# Nanobody design against a STAS domain-containing protein

The target is a STAS domain-containing protein from Actinomycetota.

Target sequence: MGMALVHVTRIGTQVVVRLTGELGDAASAELDRAFDEVRVLASSLVAVDLQDVELVEGAGLDFIARLHACWRVKLLNAPTGLRARLASTG

Starting nanobody, numbered sequentially along the chain: DVQLQESGGGLVQAGGSLRLSCAASGSLFDFAVVGWWRQAPGKEREFVARIIDGRIPSLADSVKGRFTISIDSAENTLALQMNRLKPEDTAVYYCFAVRRKVYWGQGTQVTVSS

Nothing here has been measured: both the structures and the effects on binding are computed predictions.

## The loops facing target R39 and R66

The first step is D53→E/K101→N. In the nanobody's CDR2, D53 forms a salt bridge with target R39, while K101 in CDR3 rests against target D62. The predicted effect is strongly unfavorable for binding, and the model cannot place the variant reliably. The longer acid may fit poorly, or losing a positive charge near target D62 may hurt, but the two cannot be separated. The starting design remains the reference, the best design so far.

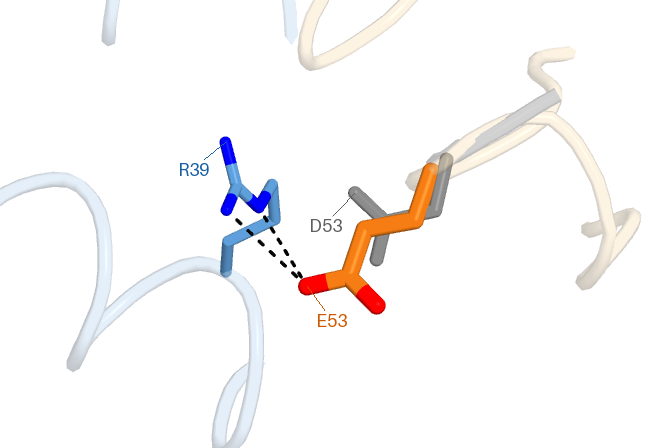
D53→E beside target R39, with the old side chain in gray, the new one in orange and target residues in blue. These views use one predicted model apiece and draw its polar contacts as dashes; the description keeps to bonds found in a majority of the models.

Next comes A32→P in CDR1, where the alanine lies against target R39. With proline introduced, predicted affinity rises, and this design becomes the reference. Proline touches the same arginine, so the gain may come from its ring restraining the loop or fitting more snugly.

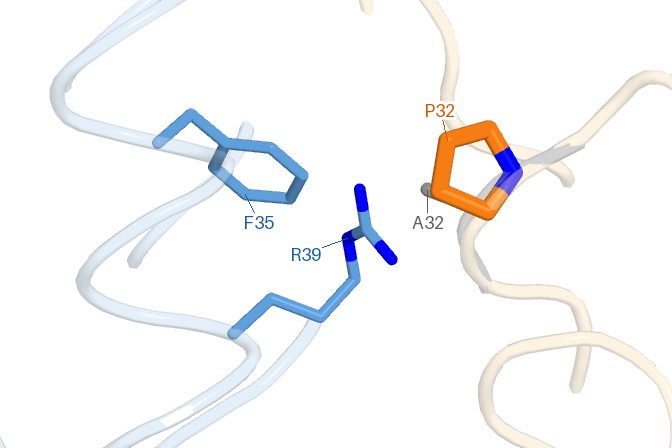
A32→P with target F35 and R39.

V98→T/V102→R alters two CDR3 valines. V98 nestles against target F35, R66 and C70, and V102 against target A65, R66 and A69. Predicted affinity decreases sharply from the reference, and no dependable complex emerges. Both changes bring polar groups into a largely nonpolar contact, which probably disrupts it, though neither can be blamed individually.

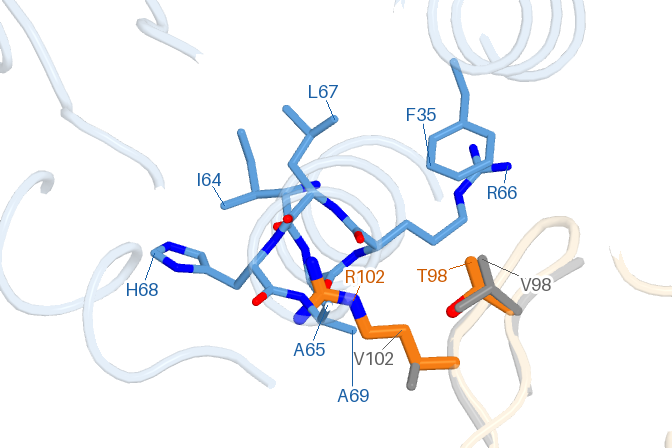
V98→T/V102→R laid onto the reference pose, with target residues including F35, A65, R66 and A69.

V98→R changes only the valine that touches target F35, R66 and C70. It is predicted to be highly detrimental to binding, and the binder's position becomes uncertain. A long, charged side chain probably cannot fit this recess, particularly beside the positive target R66.

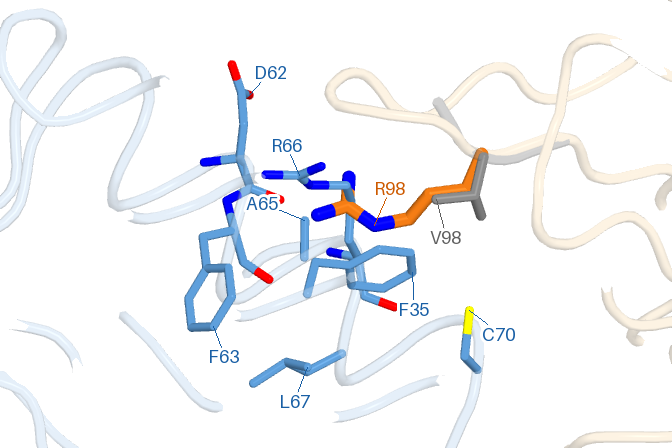
V98→R laid onto the reference pose, with target residues including F35, R66 and C70.

R99→Q changes a CDR3 residue whose backbone hydrogen-bonds to target R66. If it were made, binding would probably be about the same. Glutamine keeps the bond, as expected for a contact made by the main chain. The reference retains R99.

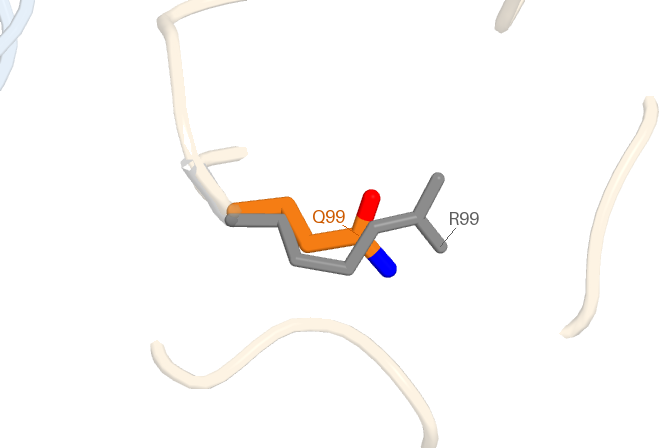
Close-up of R99→Q in the binder.

## CDR2 and the tip of CDR3

P57→T replaces a CDR2 proline that has no lasting contact with the target. The predicted effect is favorable for binding, and T57 joins the reference. Threonine makes no steady contact either, so the interface does not explain the gain. Removing proline may let the loop settle differently.

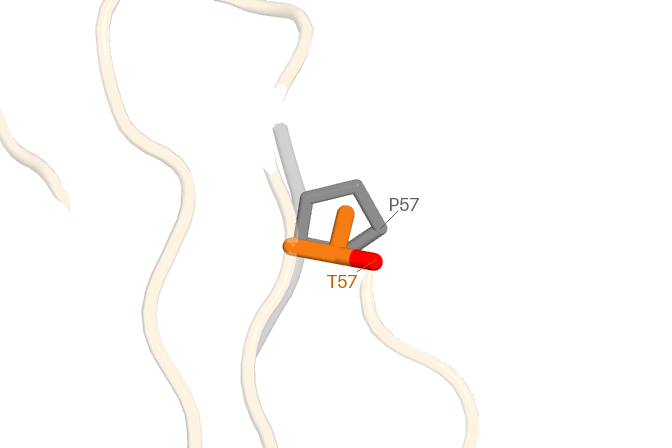
Close-up of P57→T in the binder.

R100→G removes a CDR3 side chain that, in the current reference, forms a salt bridge with target D32. The residue's backbone also hydrogen-bonds to target R66. With glycine introduced, modelled affinity falls. The backbone bond survives, but nothing reaches target D32. That lost contact, or the extra flexibility of glycine, could account for the drop.

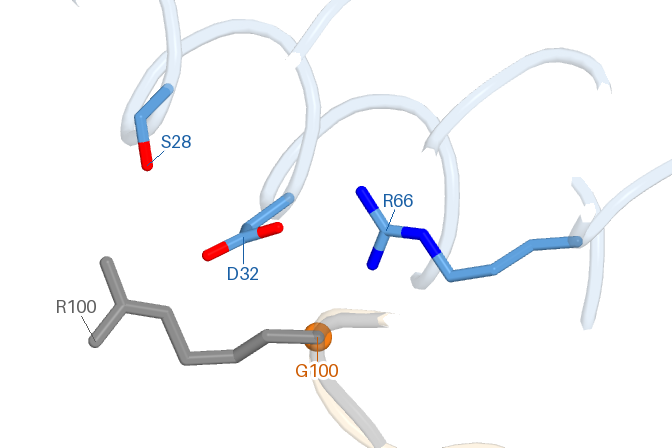
R100→G with target S28, D32 and R66.

R50→T shortens a CDR2 arginine that lies against target C70 and hydrogen-bonds to the backbones of target S43 and C70. Predicted affinity decreases steeply. Threonine holds no consistent contact, probably because it is too short to reach the backbone oxygens to which arginine can donate hydrogen bonds.

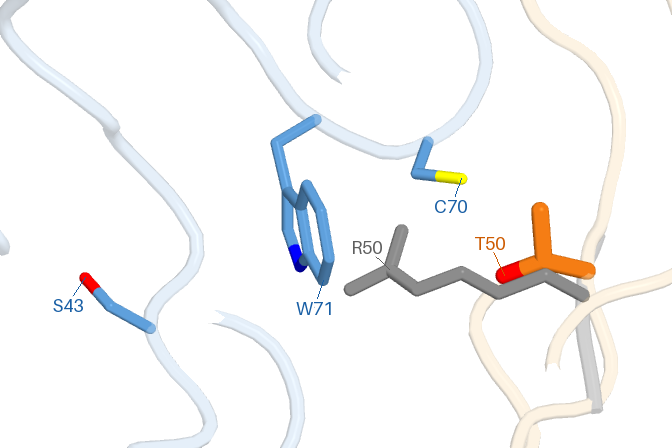
R50→T with target S43, C70 and W71.

S58→A/K101→R pairs a CDR2 change with one in CDR3. S58 has no stable target contact, and K101 now only grazes target D62 and R66. The pair is predicted to be beneficial for binding, and both changes enter the reference. A58 still makes no steady contact, while R101 settles against target D62. Arginine's broad, positive tip plausibly suits that acidic residue, but an indirect contribution from A58 cannot be excluded.

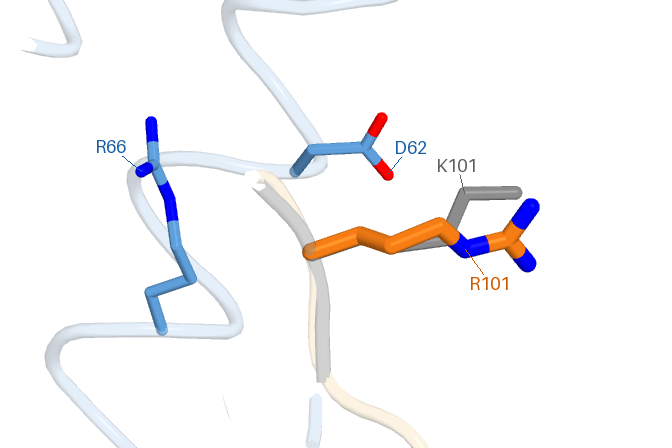
K101→R with target D62 and R66.

V98→R returns on this updated reference, where the valine still sits among target F35, R66 and C70. If it were made, binding would probably be severely compromised. Again the model finds no trustworthy arrangement, suggesting that gains elsewhere cannot offset bulk and charge at this spot.

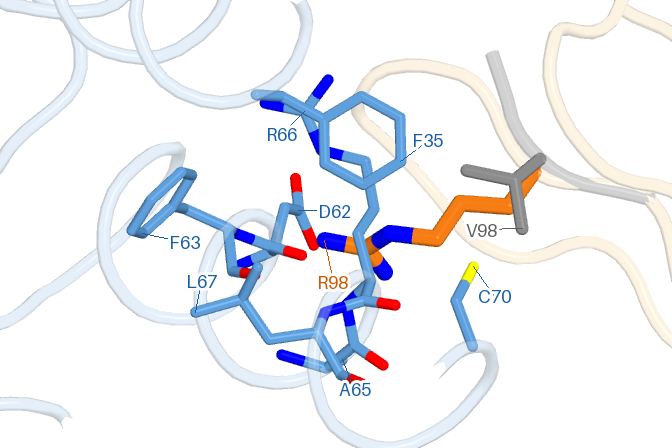
V98→R laid onto the updated reference pose, with target residues including F35, R66 and C70.

T57→V swaps the hydroxyl of a threonine without steady target contacts for a methyl group. The predicted effect is neutral for binding, and T57 stays. Valine also remains out of contact. The hydroxyl therefore seems dispensable, which fits the idea that the earlier gain came from removing proline.

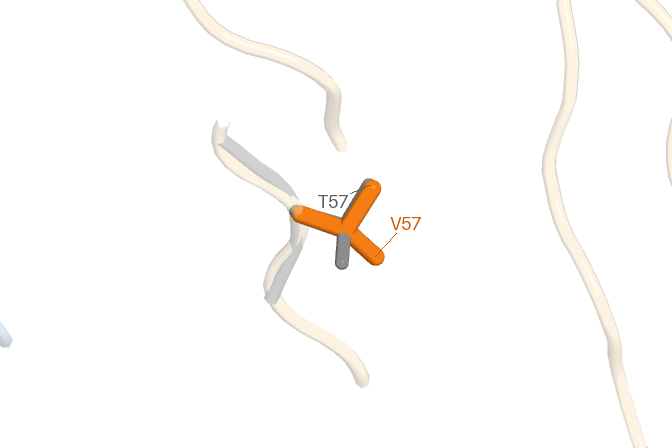
Close-up of T57→V in the binder.

## CDR3 at target D32, and the start of CDR1

R100→Y replaces the arginine that pairs with target D32 and bonds through its backbone to target R66. With tyrosine introduced, predicted affinity holds about steady, and the reference is unchanged. The backbone bond persists, and tyrosine leans against target D32. Read alongside glycine, this suggests that a large side chain reaching that residue can stand in for the salt bridge.

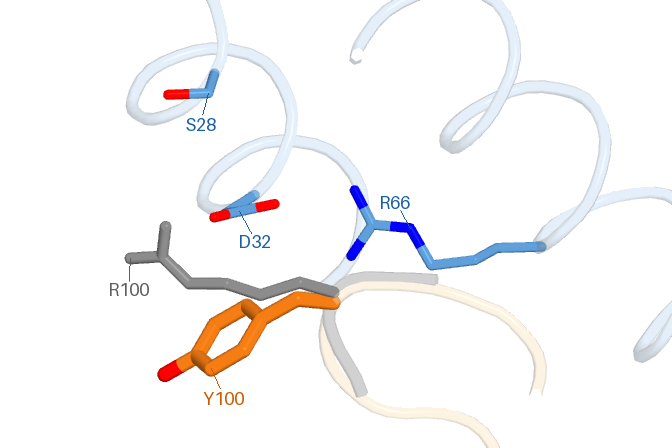
R100→Y with target S28, D32 and R66.

D30→S changes a CDR1 aspartate that does not regularly touch the target. Computed affinity is roughly maintained, and the change is not kept. Serine makes no steady contact either. Elsewhere, binder W104 gains a hydrogen bond to the backbone of target G90, with no evident benefit.

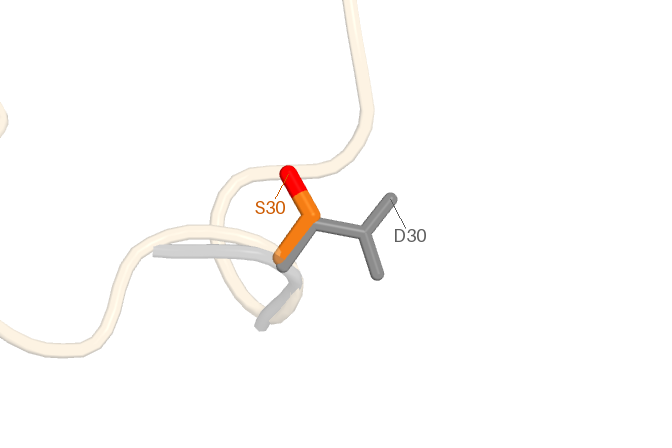
Close-up of D30→S in the binder.

R100→P again changes the residue that engages target D32 by its side chain and target R66 by its backbone. It is predicted to be very detrimental to binding, leaving no reliable model of the complex. Proline lacks an amide hydrogen and restricts the main chain, so it may disturb the backbone bonding that both glycine and tyrosine preserve.

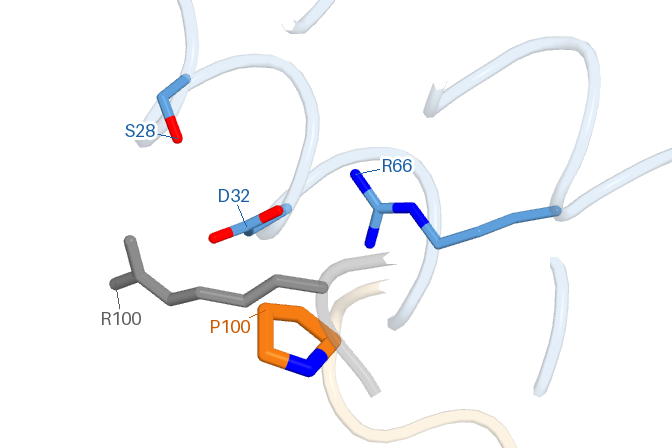
R100→P with target S28, D32 and R66.

F29→L trims a CDR1 phenylalanine with no persistent target contact. If it were made, binding would probably be largely untouched. Leucine also stays off the target and may fill the same nonpolar role within the nanobody. The reference keeps F29.

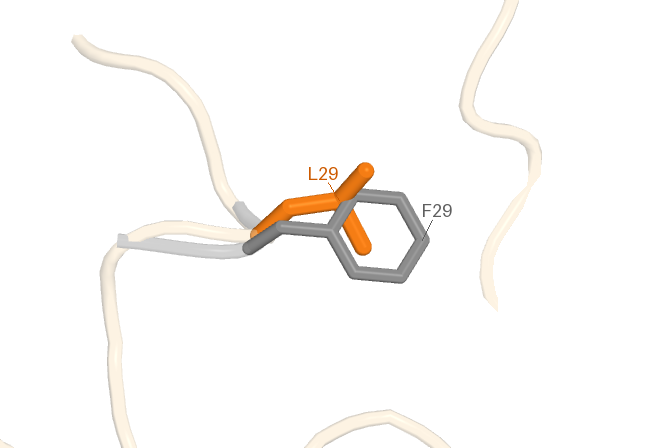
Close-up of F29→L in the binder.

## Around target R39

D53→N removes the charge from the aspartate that forms a salt bridge with target R39. The predicted effect is strongly unfavorable for binding. Asparagine, nearly the same size, still hydrogen-bonds to the arginine, so the charge appears to matter. The earlier glutamate keeps that charge, but because it comes with K101→N, whether a longer acid would serve remains open.

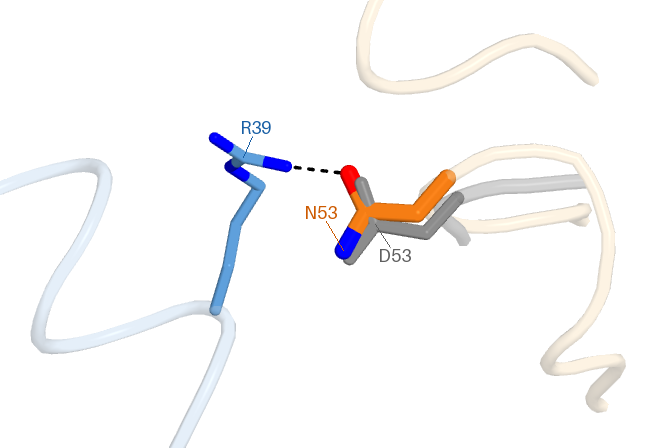
D53→N with target R39.

P32→S replaces the CDR1 proline resting on target R39. With serine introduced, predicted affinity falls. Serine still touches the arginine, as alanine does in the starting design, which supports the inference that proline's advantage lies in its rigidity or ring shape.

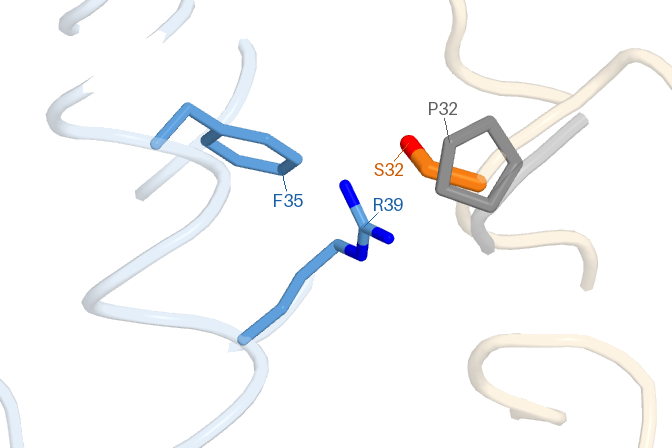
P32→S with target F35 and R39.

P32→R puts a long side chain in place of that same proline beside target R39. Predicted affinity decreases markedly. The new arginine touches target F35 and R39 and forms a salt bridge with target D36, but it also brings a positive charge close to target R39. Repulsion and the loss of the ring probably outweigh the added contacts.

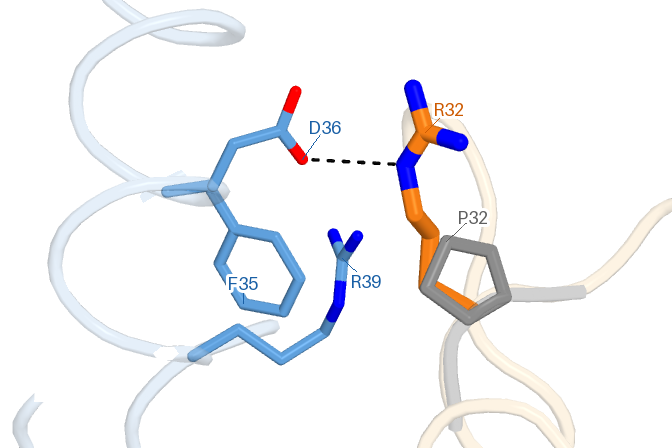
P32→R with target F35, D36 and R39.

P32→L/F96→W enlarges both the proline against target R39 and a CDR3 phenylalanine against target A69. The pair is predicted to be highly detrimental to binding, and the model cannot settle on a placement. Crowding at either site or a looser CDR1 could be responsible, and this step cannot distinguish them.

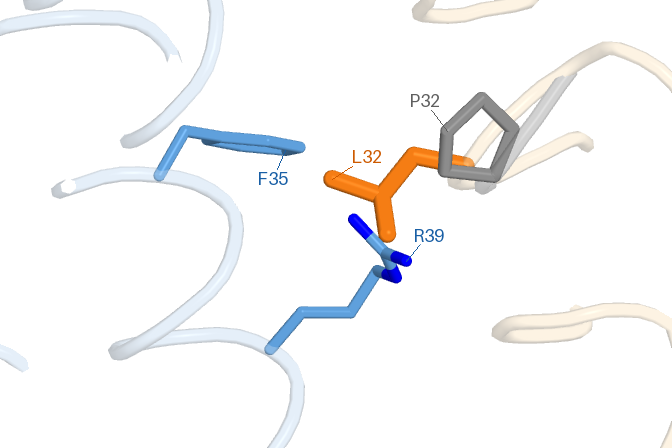
P32→L laid onto the reference pose, with target F35 and R39.

## The whole interface

The best design overall carries A32→P/P57→T/S58→A/K101→R. It is predicted to bind far better than the starting nanobody, although confidence in its modelled interface is only moderate.

Final sequence: DVQLQESGGGLVQAGGSLRLSCAASGSLFDFPVVGWWRQAPGKEREFVARIIDGRITALADSVKGRFTISIDSAENTLALQMNRLKPEDTAVYYCFAVRRRVYWGQGTQVTVSS

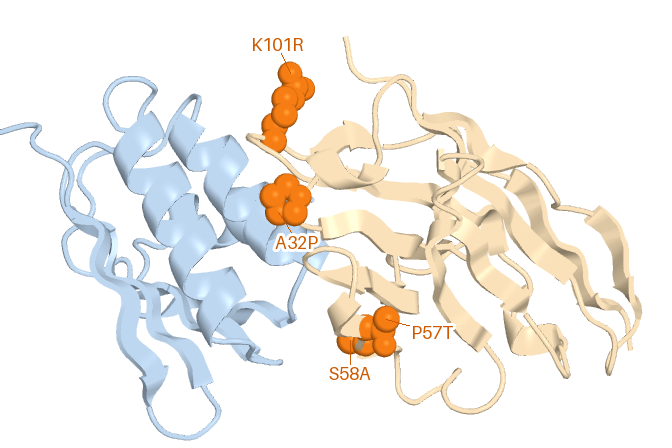
The final complex, with the target in pale blue, the binder in pale orange and side chains that differ from the start as orange spheres.

The predictions favor a compact, nonpolar side chain at binder position 98, against target F35, R66 and C70. Binder V33, W37, F96 and V102 complete the packing over target A65, R66, A69 and C70, though none is tested alone.

Around this center, they favor a negative charge at binder position 53 for target R39, proline at 32 beside it, and a long hydrogen-bond donor, arginine, at 50 for the backbone of target C70. Binder positions 99 and 100 hold target R66 through their main chain. Glutamine is tolerated at 99, while 100 does best with a large side chain, arginine or tyrosine, reaching target D32. Binder R101 against target D62 is favored together with A58, and away from the contacts, threonine or valine at 57 fares better than proline.

The changes to avoid in the binder, according to these predictions, are arginine at 98, serine or arginine at 32, a neutral replacement for D53, a short residue at 50, and glycine or especially proline at 100.